# Minibinder variants against a universal stress protein

The target was a universal stress protein from the Pseudomonas syringae group.

Target sequence: MPYKHILVAIDLTDECDPVIRRASGLAKASGAKLSVVHIVEPIAMAFGGDVPMDLSQLQQQQIDQARQKLAKLEDKYPELENSKSHMVFGQPRQEIHKLAKSEECDLIVVGSHGRHGLALLLGSTANDVLHGAPCDVLAVSLKKPE

Starting binder: SKIEEYFRERYRIQRIAFDTLFDLMENNIEEYRKGRRSPAEFIKVSRNNIVALVGLSIKALKLLREYIASQ

Predicted structure:
């Protein structure tokens, strides 16, 4: 059965190109709807309950920057012209699963870093998203040429 | 192990927070340089960012001490 609604999760970095291209290609080939999501992880989580400042201003900075980056990304990728974009605060796994359920997506597309992506070794989004996923998950390799 | 997963998740959260904060600091500088932010607002945002940086650094040191104590 062809996919009907694909959700692509992106991190608003230059590494999102293969993820976007794969998801848009599948959507076009299947005649599927394409939705895009960016998860903003709240910086306040790192402070726990011990907050040294008014977090509302810091959180507004995060929102404003994420909106700027999303707008630039939408300009860069005409493949996203007919897609529905979401910007959500929270934990990536939880919010991606929740959105996929609420939008009735049947495929989630995420990036998967290669061996030299050690800066992300503490949190592979692909592995987290796969665990308990409500639908099929496609992990697009982000391995760079050596 | 359960202890290693705890510290892995704590380090992930810390890493994301530092990366985010440095990105916010760079954006504040760029907005000021481009004339879209007044000197007063630039100083206010910079101060808030520096306070946050100090707080994150203290949390990171506490996390390191917890890890060492758990070994």
């Amino acid at each position: 059965m062809p996919y009907k609604h694909i959700l692509v999760a992106i991190d608003l970095t230059d590494e999102c190109d293969p993820v976007i291209r794969r998801a848009s290609g599948l959507a076009k080939a299947s005649g599927a709807k394409l939705s895009v999501v960016h998860i903003v992880e709240p910086i306040a989580m790192a402070f726990g309950g011990d907050v040294p400042m008014d977090l509302s201003q810091l959180q507004q900075q995060q929102i404003d920057q994420a909106r700027q980056k999303l707008a630039k990304l939408e300009d860069k990728y005409p493949e996203l012209e007919n897609s529905k974009s979401h910007m959500v605060f929270g934990q990536p796994r939880q919010e991606i699963h929740k959105l996929a359920k609420s939008e009735e997506c049947d495929l989630i597309v995420v990036g998967s870093h290669g061996r030299h992506g050690l800066a992300l070794l503490l949190g592979s989004t692909a592995n987290d998203v796969l665990h308990g996923a409500p639908c099929d998950v496609l992990a697009v390799s982000l391995k760079k040429p050596e | 192990s359960k202890i290693e997963e705890y510290f892995r998740e704590r380090y992930r959260i810390q890493r994301i927070a530092f990366d985010t904060l440095f990105d916010l600091m760079e954006n504040n500088i760029e907005e000021y340089r481009k004339g879209r932010r007044s000197p007063a607002e630039f100083i206010k945002v910079s101060r808030n960012n520096i306070v946050a940086l100090v707080g994150l650094s203290i949390k990171a040191l506490k996390l390191l001490r917890e890890y060492i104590a758990s070994q």

All structures and binding outcomes here were predicted by computer, and none was measured.

## Step 1: L21Y/K59S

With L21Y/K59S, binding was predicted to be poorer than for the starting design. Binder L21 on helix 1 had grazed target I43 and L58, while binder K59 on helix 2 had rested against target F47 and hydrogen-bonded to its backbone. Tyrosine may have crowded the first site, or serine fallen short of the second, but the variant could not be placed reliably.

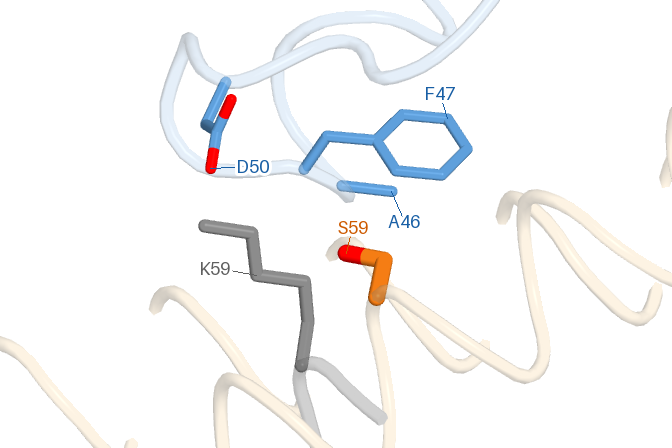
K59S near target A46, F47 and D50, with the old side chain gray, the new one orange and target residues blue. These views use one predicted model apiece and draw its polar contacts as dashes; some don't hold up in repeat predictions, and the text doesn't count them.

## Step 2: I13Q/V45M

As I read it, I13Q/V45M was a gain for predicted binding, and it became the running best. On helix 1, binder Q13 kept the isoleucine's contact with target A46 but not with target M45. On helix 2, the longer methionine lay against target Q61, which valine had hardly reached. Binder N27 and L56 also picked up target Q65 and I43, respectively. Neither mutation could be credited alone.

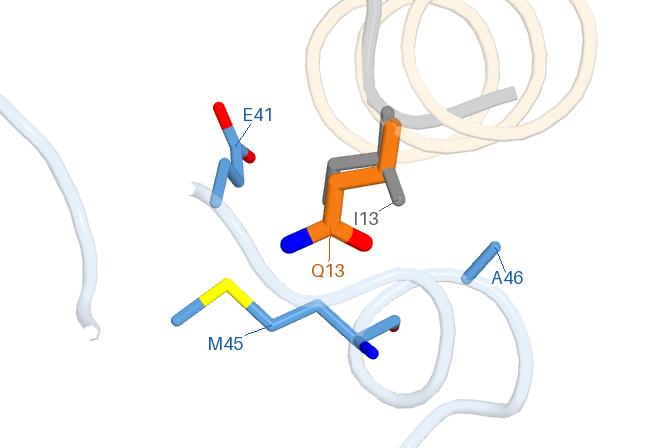
I13Q beside target E41, M45 and A46.

## Step 3: R10K

Against the target, R10K was predicted to perform on par with the running best, and it was not kept. Binder R10 had only skimmed target residues M45 to G48, and lysine made no lasting contact. The swap preserved the charge at a peripheral position, which probably explains the indifference.

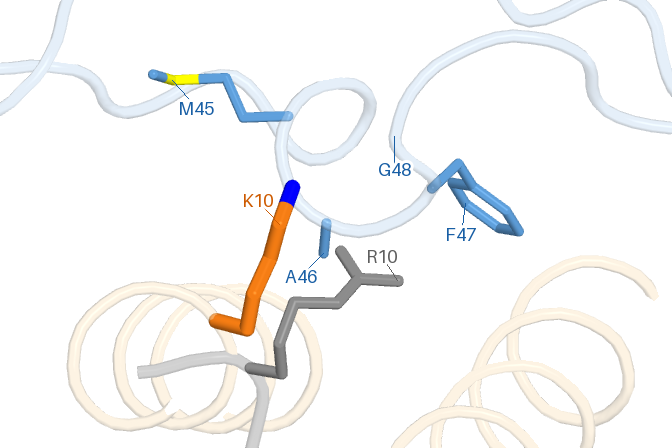
R10K alongside target M45, A46, F47 and G48.

## Step 4: T20K/L24R/K44F

In the calculations, T20K/L24R/K44F appeared to compromise binding severely. Binder T20 had sat against target I43 and Q62, and binder L24 against target Q61, Q62 and Q65, whereas binder K44 only brushed target Q57. No dependable binding mode emerged. I suspect that long, charged side chains suited the closely fitted face of helix 1 badly.

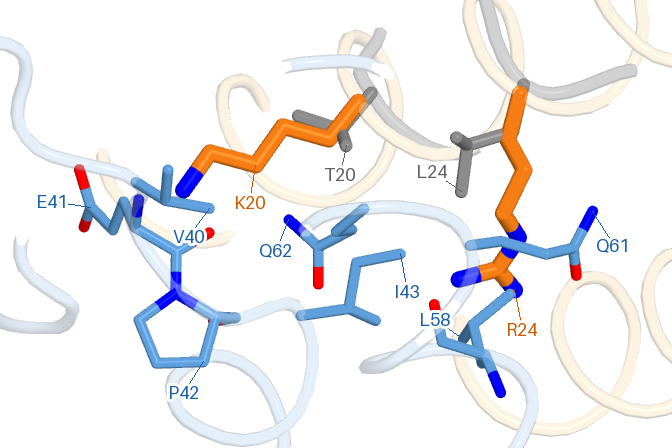
L24R and T20K, laid onto the earlier design's pose, near target I43, L58, Q61 and Q62.

## Step 5: Q13A/L56M

With Q13A/L56M in place, the modelled binder engaged the target less well than the running best did. Alanine retained little of the glutamine's contact with target A46, and methionine reached target F47 but no longer I43. Hydrogen bonds from binder Q14 to target A46 and from binder D23 to target Q65 also disappeared, suggesting a generally looser fit.

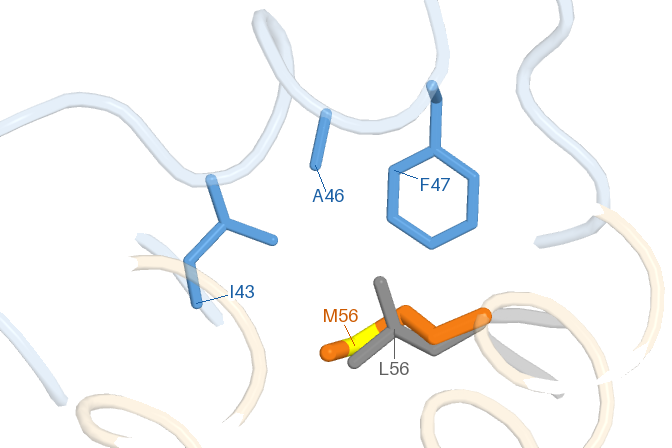
L56M with target I43, A46 and F47.

## Step 6: D23Y

The D23Y variant was one to drop, with weaker predicted binding. Binder D23 on helix 1 had formed a salt bridge with target K69 and hydrogen-bonded to target Q65. Tyrosine instead leaned on target L12 and Q65, which apparently did not repay the lost polar interactions.

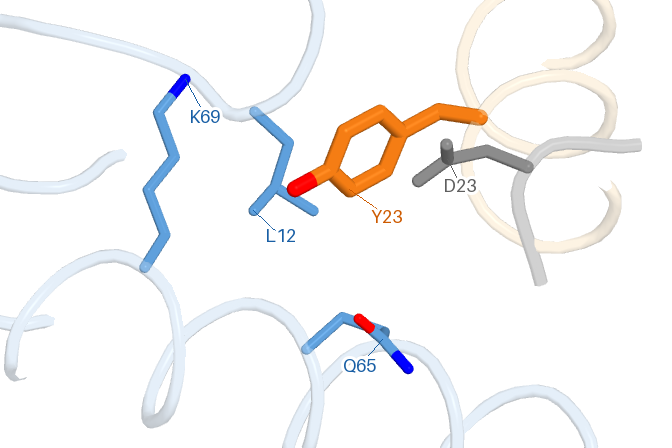
D23Y among target L12, Q65 and K69.

## Step 7: R12F

Once R12F was made, binding was expected to be poorer than for the running best. Binder R12 on helix 1 had formed a salt bridge with E41 in a target loop. Phenylalanine offers no charge to that carboxylate, a plausible cause, although the variant's position on the target remained uncertain.

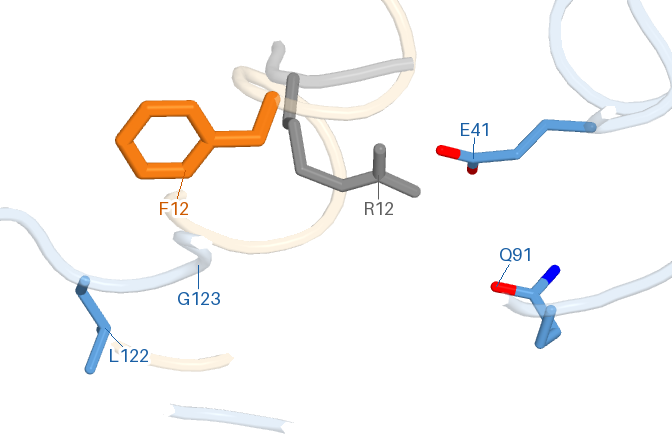
R12F near target E41, Q91, L122 and G123.

## Step 8: R12Y/I16M/N48D

To my eye, R12Y/I16M/N48D was a loss for predicted binding. Binder Y12 settled against target L122 and G123, giving up the salt bridge, and binder M16 held target E41 more loosely than isoleucine had. Binder D48 lost the asparagine's hydrogen bond to target Q57. The result again fitted a need for arginine at position 12, without isolating it.

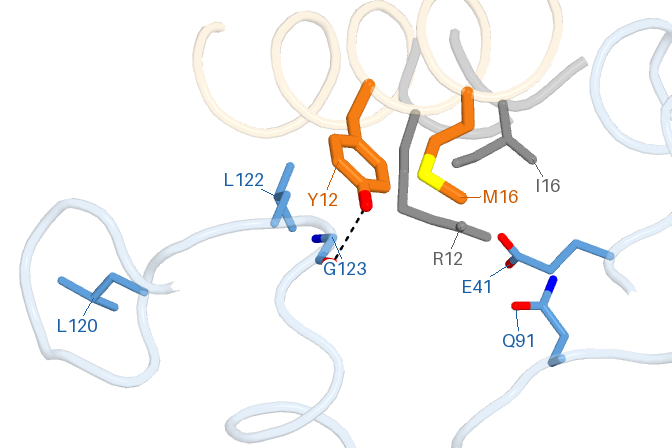
R12Y and I16M with target E41, Q91, L122 and G123.

## Step 9: A17W/M45L/K59A

The A17W/M45L/K59A variant performed worse than the running best in the predictions. Binder A17 had sat against target I43, and tryptophan extended onto target M45 and A46 as well. Binder L45 and A59 still met target Q61 and F47, respectively, but the lysine's hydrogen bond was gone. The binder also shifted, perhaps to accommodate the indole, and lost contacts made by its Q14, I16 and D23.

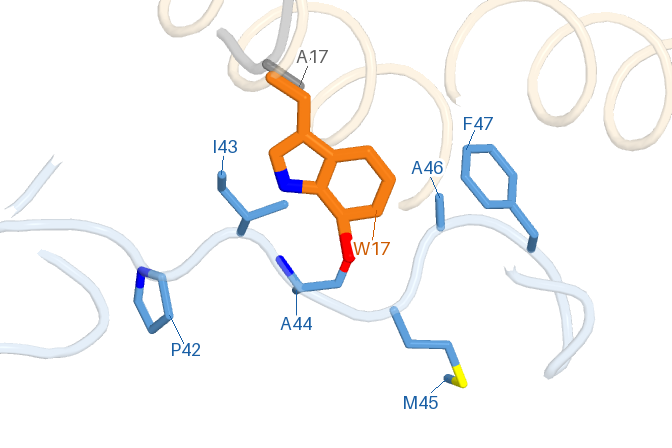
A17W beside the target stretch from P42 to F47.

## Step 10: R12E/M45L/A52E

Going by the modelling, R12E/M45L/A52E appeared to damage binding badly, and no trustworthy complex was obtained. One glutamate replaced the salt-bridge partner of target E41, inviting repulsion. The other put a charge where binder A52 had nestled against target L58. Either could have been costly, and the effect of the leucine opposite target Q61 could not be separated.

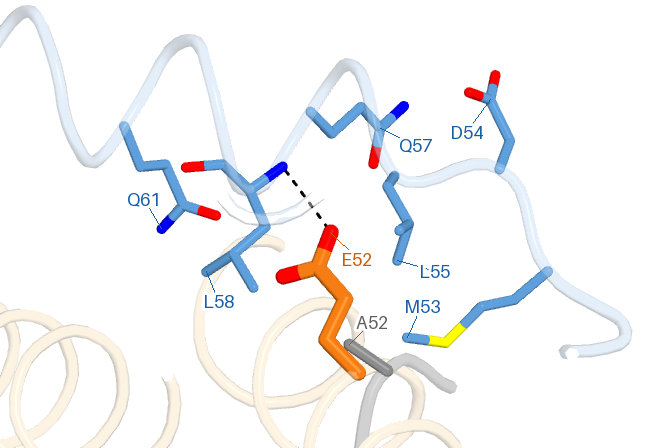
A52E facing target M53, L55, Q57, L58 and Q61.

## Step 11: L24P

With L24P in place, predicted engagement was far worse than for the running best, and the binder had no well-defined placement. The mutation removed the leucine that had lain across target Q61, Q62 and Q65. Proline also lacks a backbone amide hydrogen, so it may have distorted binder helix 1.

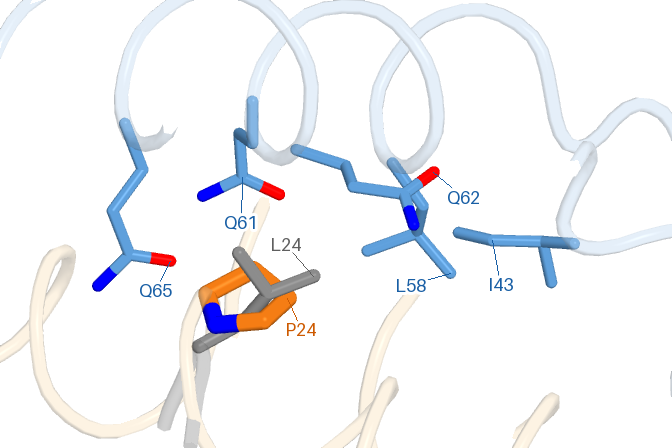
L24P opposite target L58, Q61, Q62 and Q65.

## Step 12: N48D

The N48D variant brought no predicted gain or loss, and was left behind. Binder N48's hydrogen bond to target Q57 gave way to glancing contacts with target Q57 and Q61. That bond therefore seemed dispensable, which pointed to R12Y or I16M as the likelier trouble in step 8.

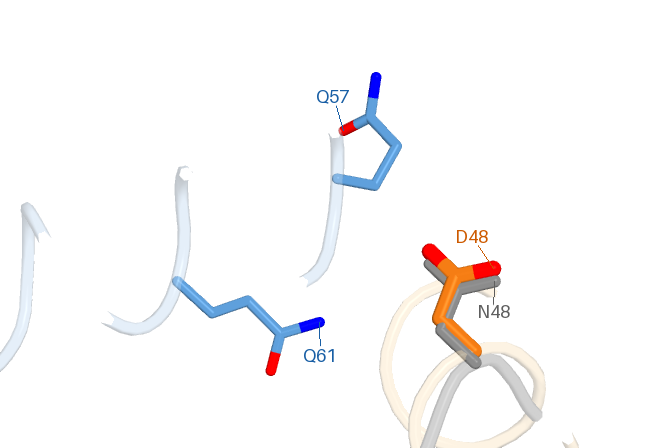
N48D next to target Q57 and Q61.

## Step 13: A17I/K59R

With A17I/K59R, binding was expected to be much poorer than for the running best. Branched isoleucine may not have fitted where alanine met target I43, and arginine may not have reproduced the lysine's hold on target F47. Without a credible complex I could not choose between these, although the same two binder positions had changed in step 9.

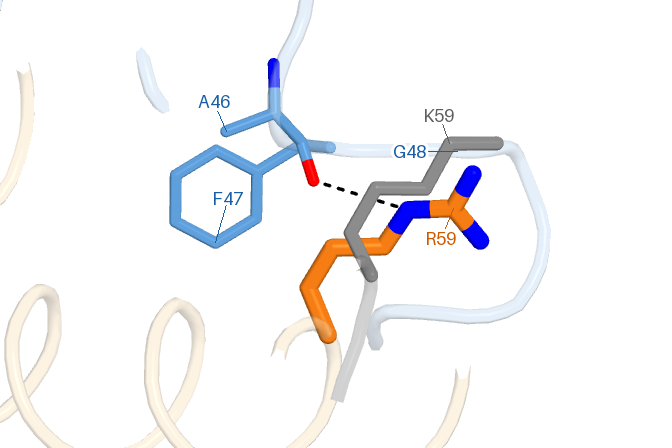
K59R near target A46, F47 and G48.

## Step 14: R10K/L21Q/K44Y

I read R10K/L21Q/K44Y as a large loss for predicted binding, with no reliable structure to inspect. R10K alone had been neutral, so suspicion fell on the other mutations. Glutamine brought a polar amide toward hydrophobic target I43 and L58, while tyrosine replaced a flexible lysine near target Q57.

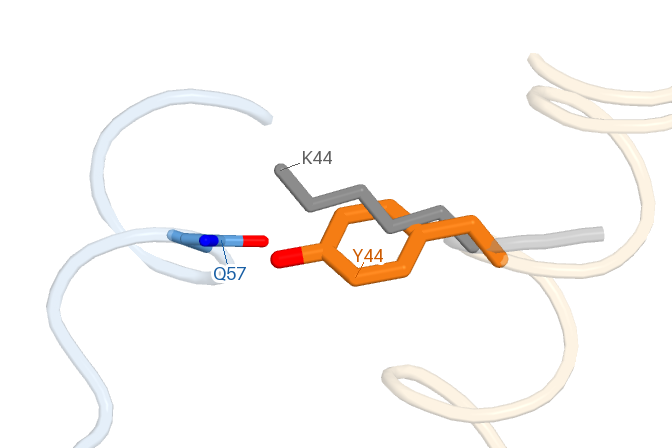
K44Y, laid onto the earlier design's pose, beside target Q57.

## Step 15: N49S

In the calculations, N49S appeared to boost binding greatly, and it became the running best. On helix 2, binder N49 had hydrogen-bonded to target Q61, whereas serine merely grazed target L58. Elsewhere, binder E9 gained a hydrogen bond to target Q91, and binder Q13 and L21 closed onto target M45 and L58, respectively. Binder D23, L56 and K59 each gave up some contact. Removing the asparagine may have let the helices seat better, since serine's own contact explained little.

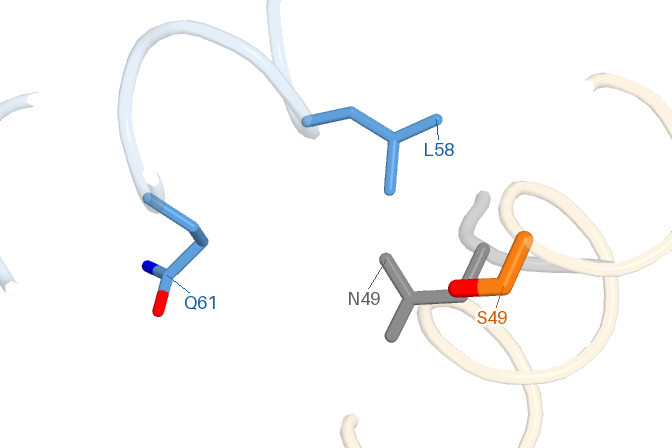
N49S with target L58 and Q61.

## Step 16: S49I

With S49I in place, the target was predicted to be engaged about as well as by the running best, so serine stayed. Isoleucine likewise only brushed target L58. Changes elsewhere seemed to cancel: binder N48 reached target M53 and binder K59 regained its hydrogen bond, while binder Q14 lost its own and binder L21 and M45 eased off target L58.

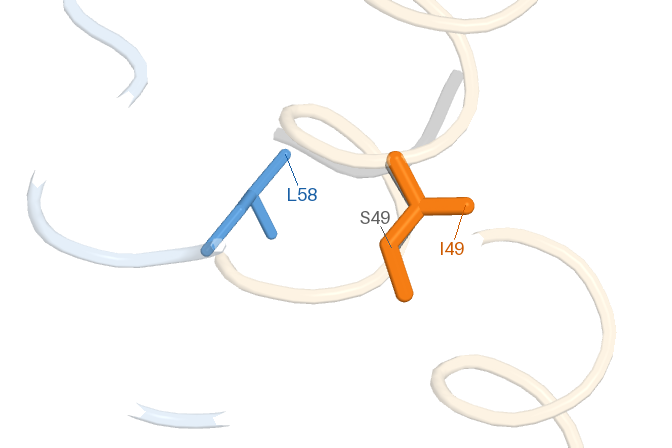
S49I beside target L58.

## Step 17: Y11F/Q14I/S49I

The Y11F/Q14I/S49I variant was a keeper, predicted to bind better, and became the running best. Neither aromatic residue at binder position 11 made persistent contact with the target. Binder I14 gave up the glutamine's hydrogen bond to the backbone of target A46, while neighbouring Q13 settled against that alanine. Since S49I alone had been neutral, the gain presumably required at least one of the other mutations, but the contacts did not clearly account for it.

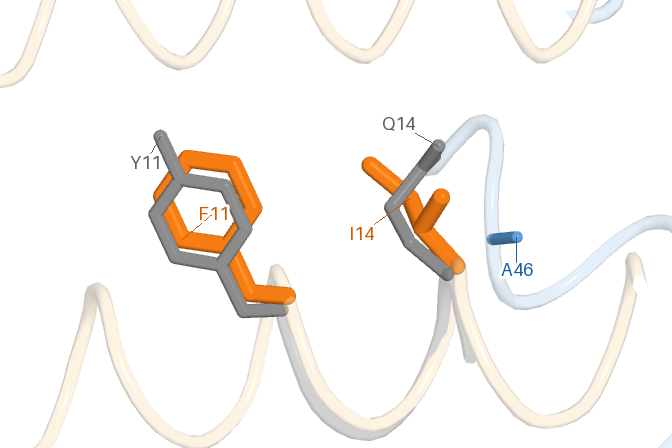
Q14I and Y11F with target A46.

## Step 18: R12G/N48G

Once R12G/N48G was made, predicted binding fell below that of the running best. The binder lost its salt bridge to target E41, its hydrogen bonds to target Q57 and Q91, and most of position 48's contact with target L58. Glycine may also have loosened both helices.

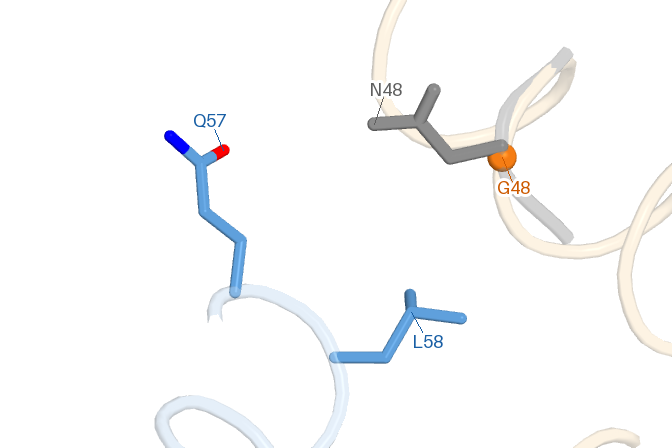
N48G near target Q57 and L58.

## Step 19: I16L/K44R/L56I

Against the target, I16L/K44R/L56I was computed to perform worse than the running best. Binder L16 still met target E41, binder R44 still skimmed target Q57, and binder I56 touched target A46 as well as F47. However, binder E9 lost its hydrogen bond to target Q91 and approached the like charge of target E41, and binder A17 came off target I43. These indirect changes may explain the cost of such conservative mutations.

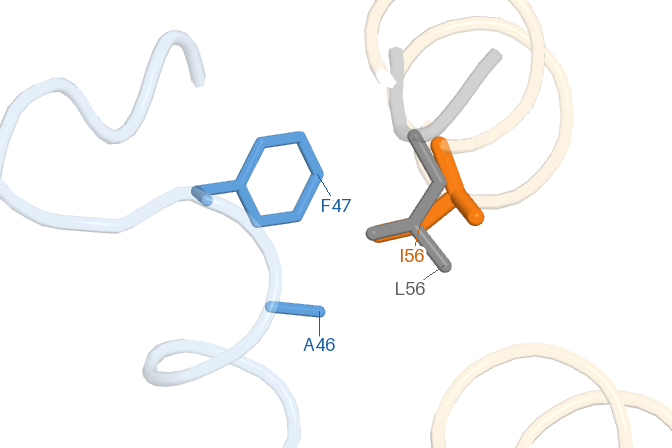
L56I beside target A46 and F47.

## The best design and what the target favors

The best design came from step 17. It differed from the start by Y11F/I13Q/Q14I/V45M/N49I and was predicted to bind far better, with a confidently modelled interface.

Final binder: SKIEEYFRERFRQIRIAFDTLFDLMENNIEEYRKGRRSPAEFIKMSRNIIVALVGLSIKALKLLREYIASQ

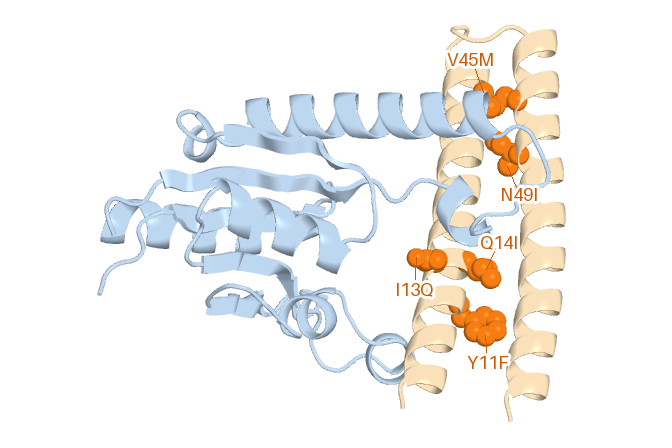
The final complex, with the target pale blue, the binder pale orange and side chains that differ from the start as orange spheres.

On binder helix 1, the predictions favored arginine at 12, opposite target E41, and aspartate over tyrosine at 23. They also favored keeping small A17, compact T20 and aliphatic I16, L21 and L24 along target E41, I43, L58, Q61 and Q62, although most of that evidence came from combined mutations. Binder R8, E9, Q13 and N27 extended this face to target L122, Q91, A46 and Q65, respectively.

On helix 2, the favored design had methionine at 45 against target Q57 and Q61, V51 against target M53, and L56 and K59 against target F47. The clearest predicted gain came from replacing asparagine at binder position 49 with serine, and isoleucine served about equally there. Hydrogen bonds from binder positions 14, 48 and 49 appeared expendable.

The predictions argued against losing the positive charge at binder position 12 or putting proline at 24. More tentatively, they disfavored bulk at 17, aromatic residues at 44, replacement of L21 or K59, and new charges at 20, 24 or 52.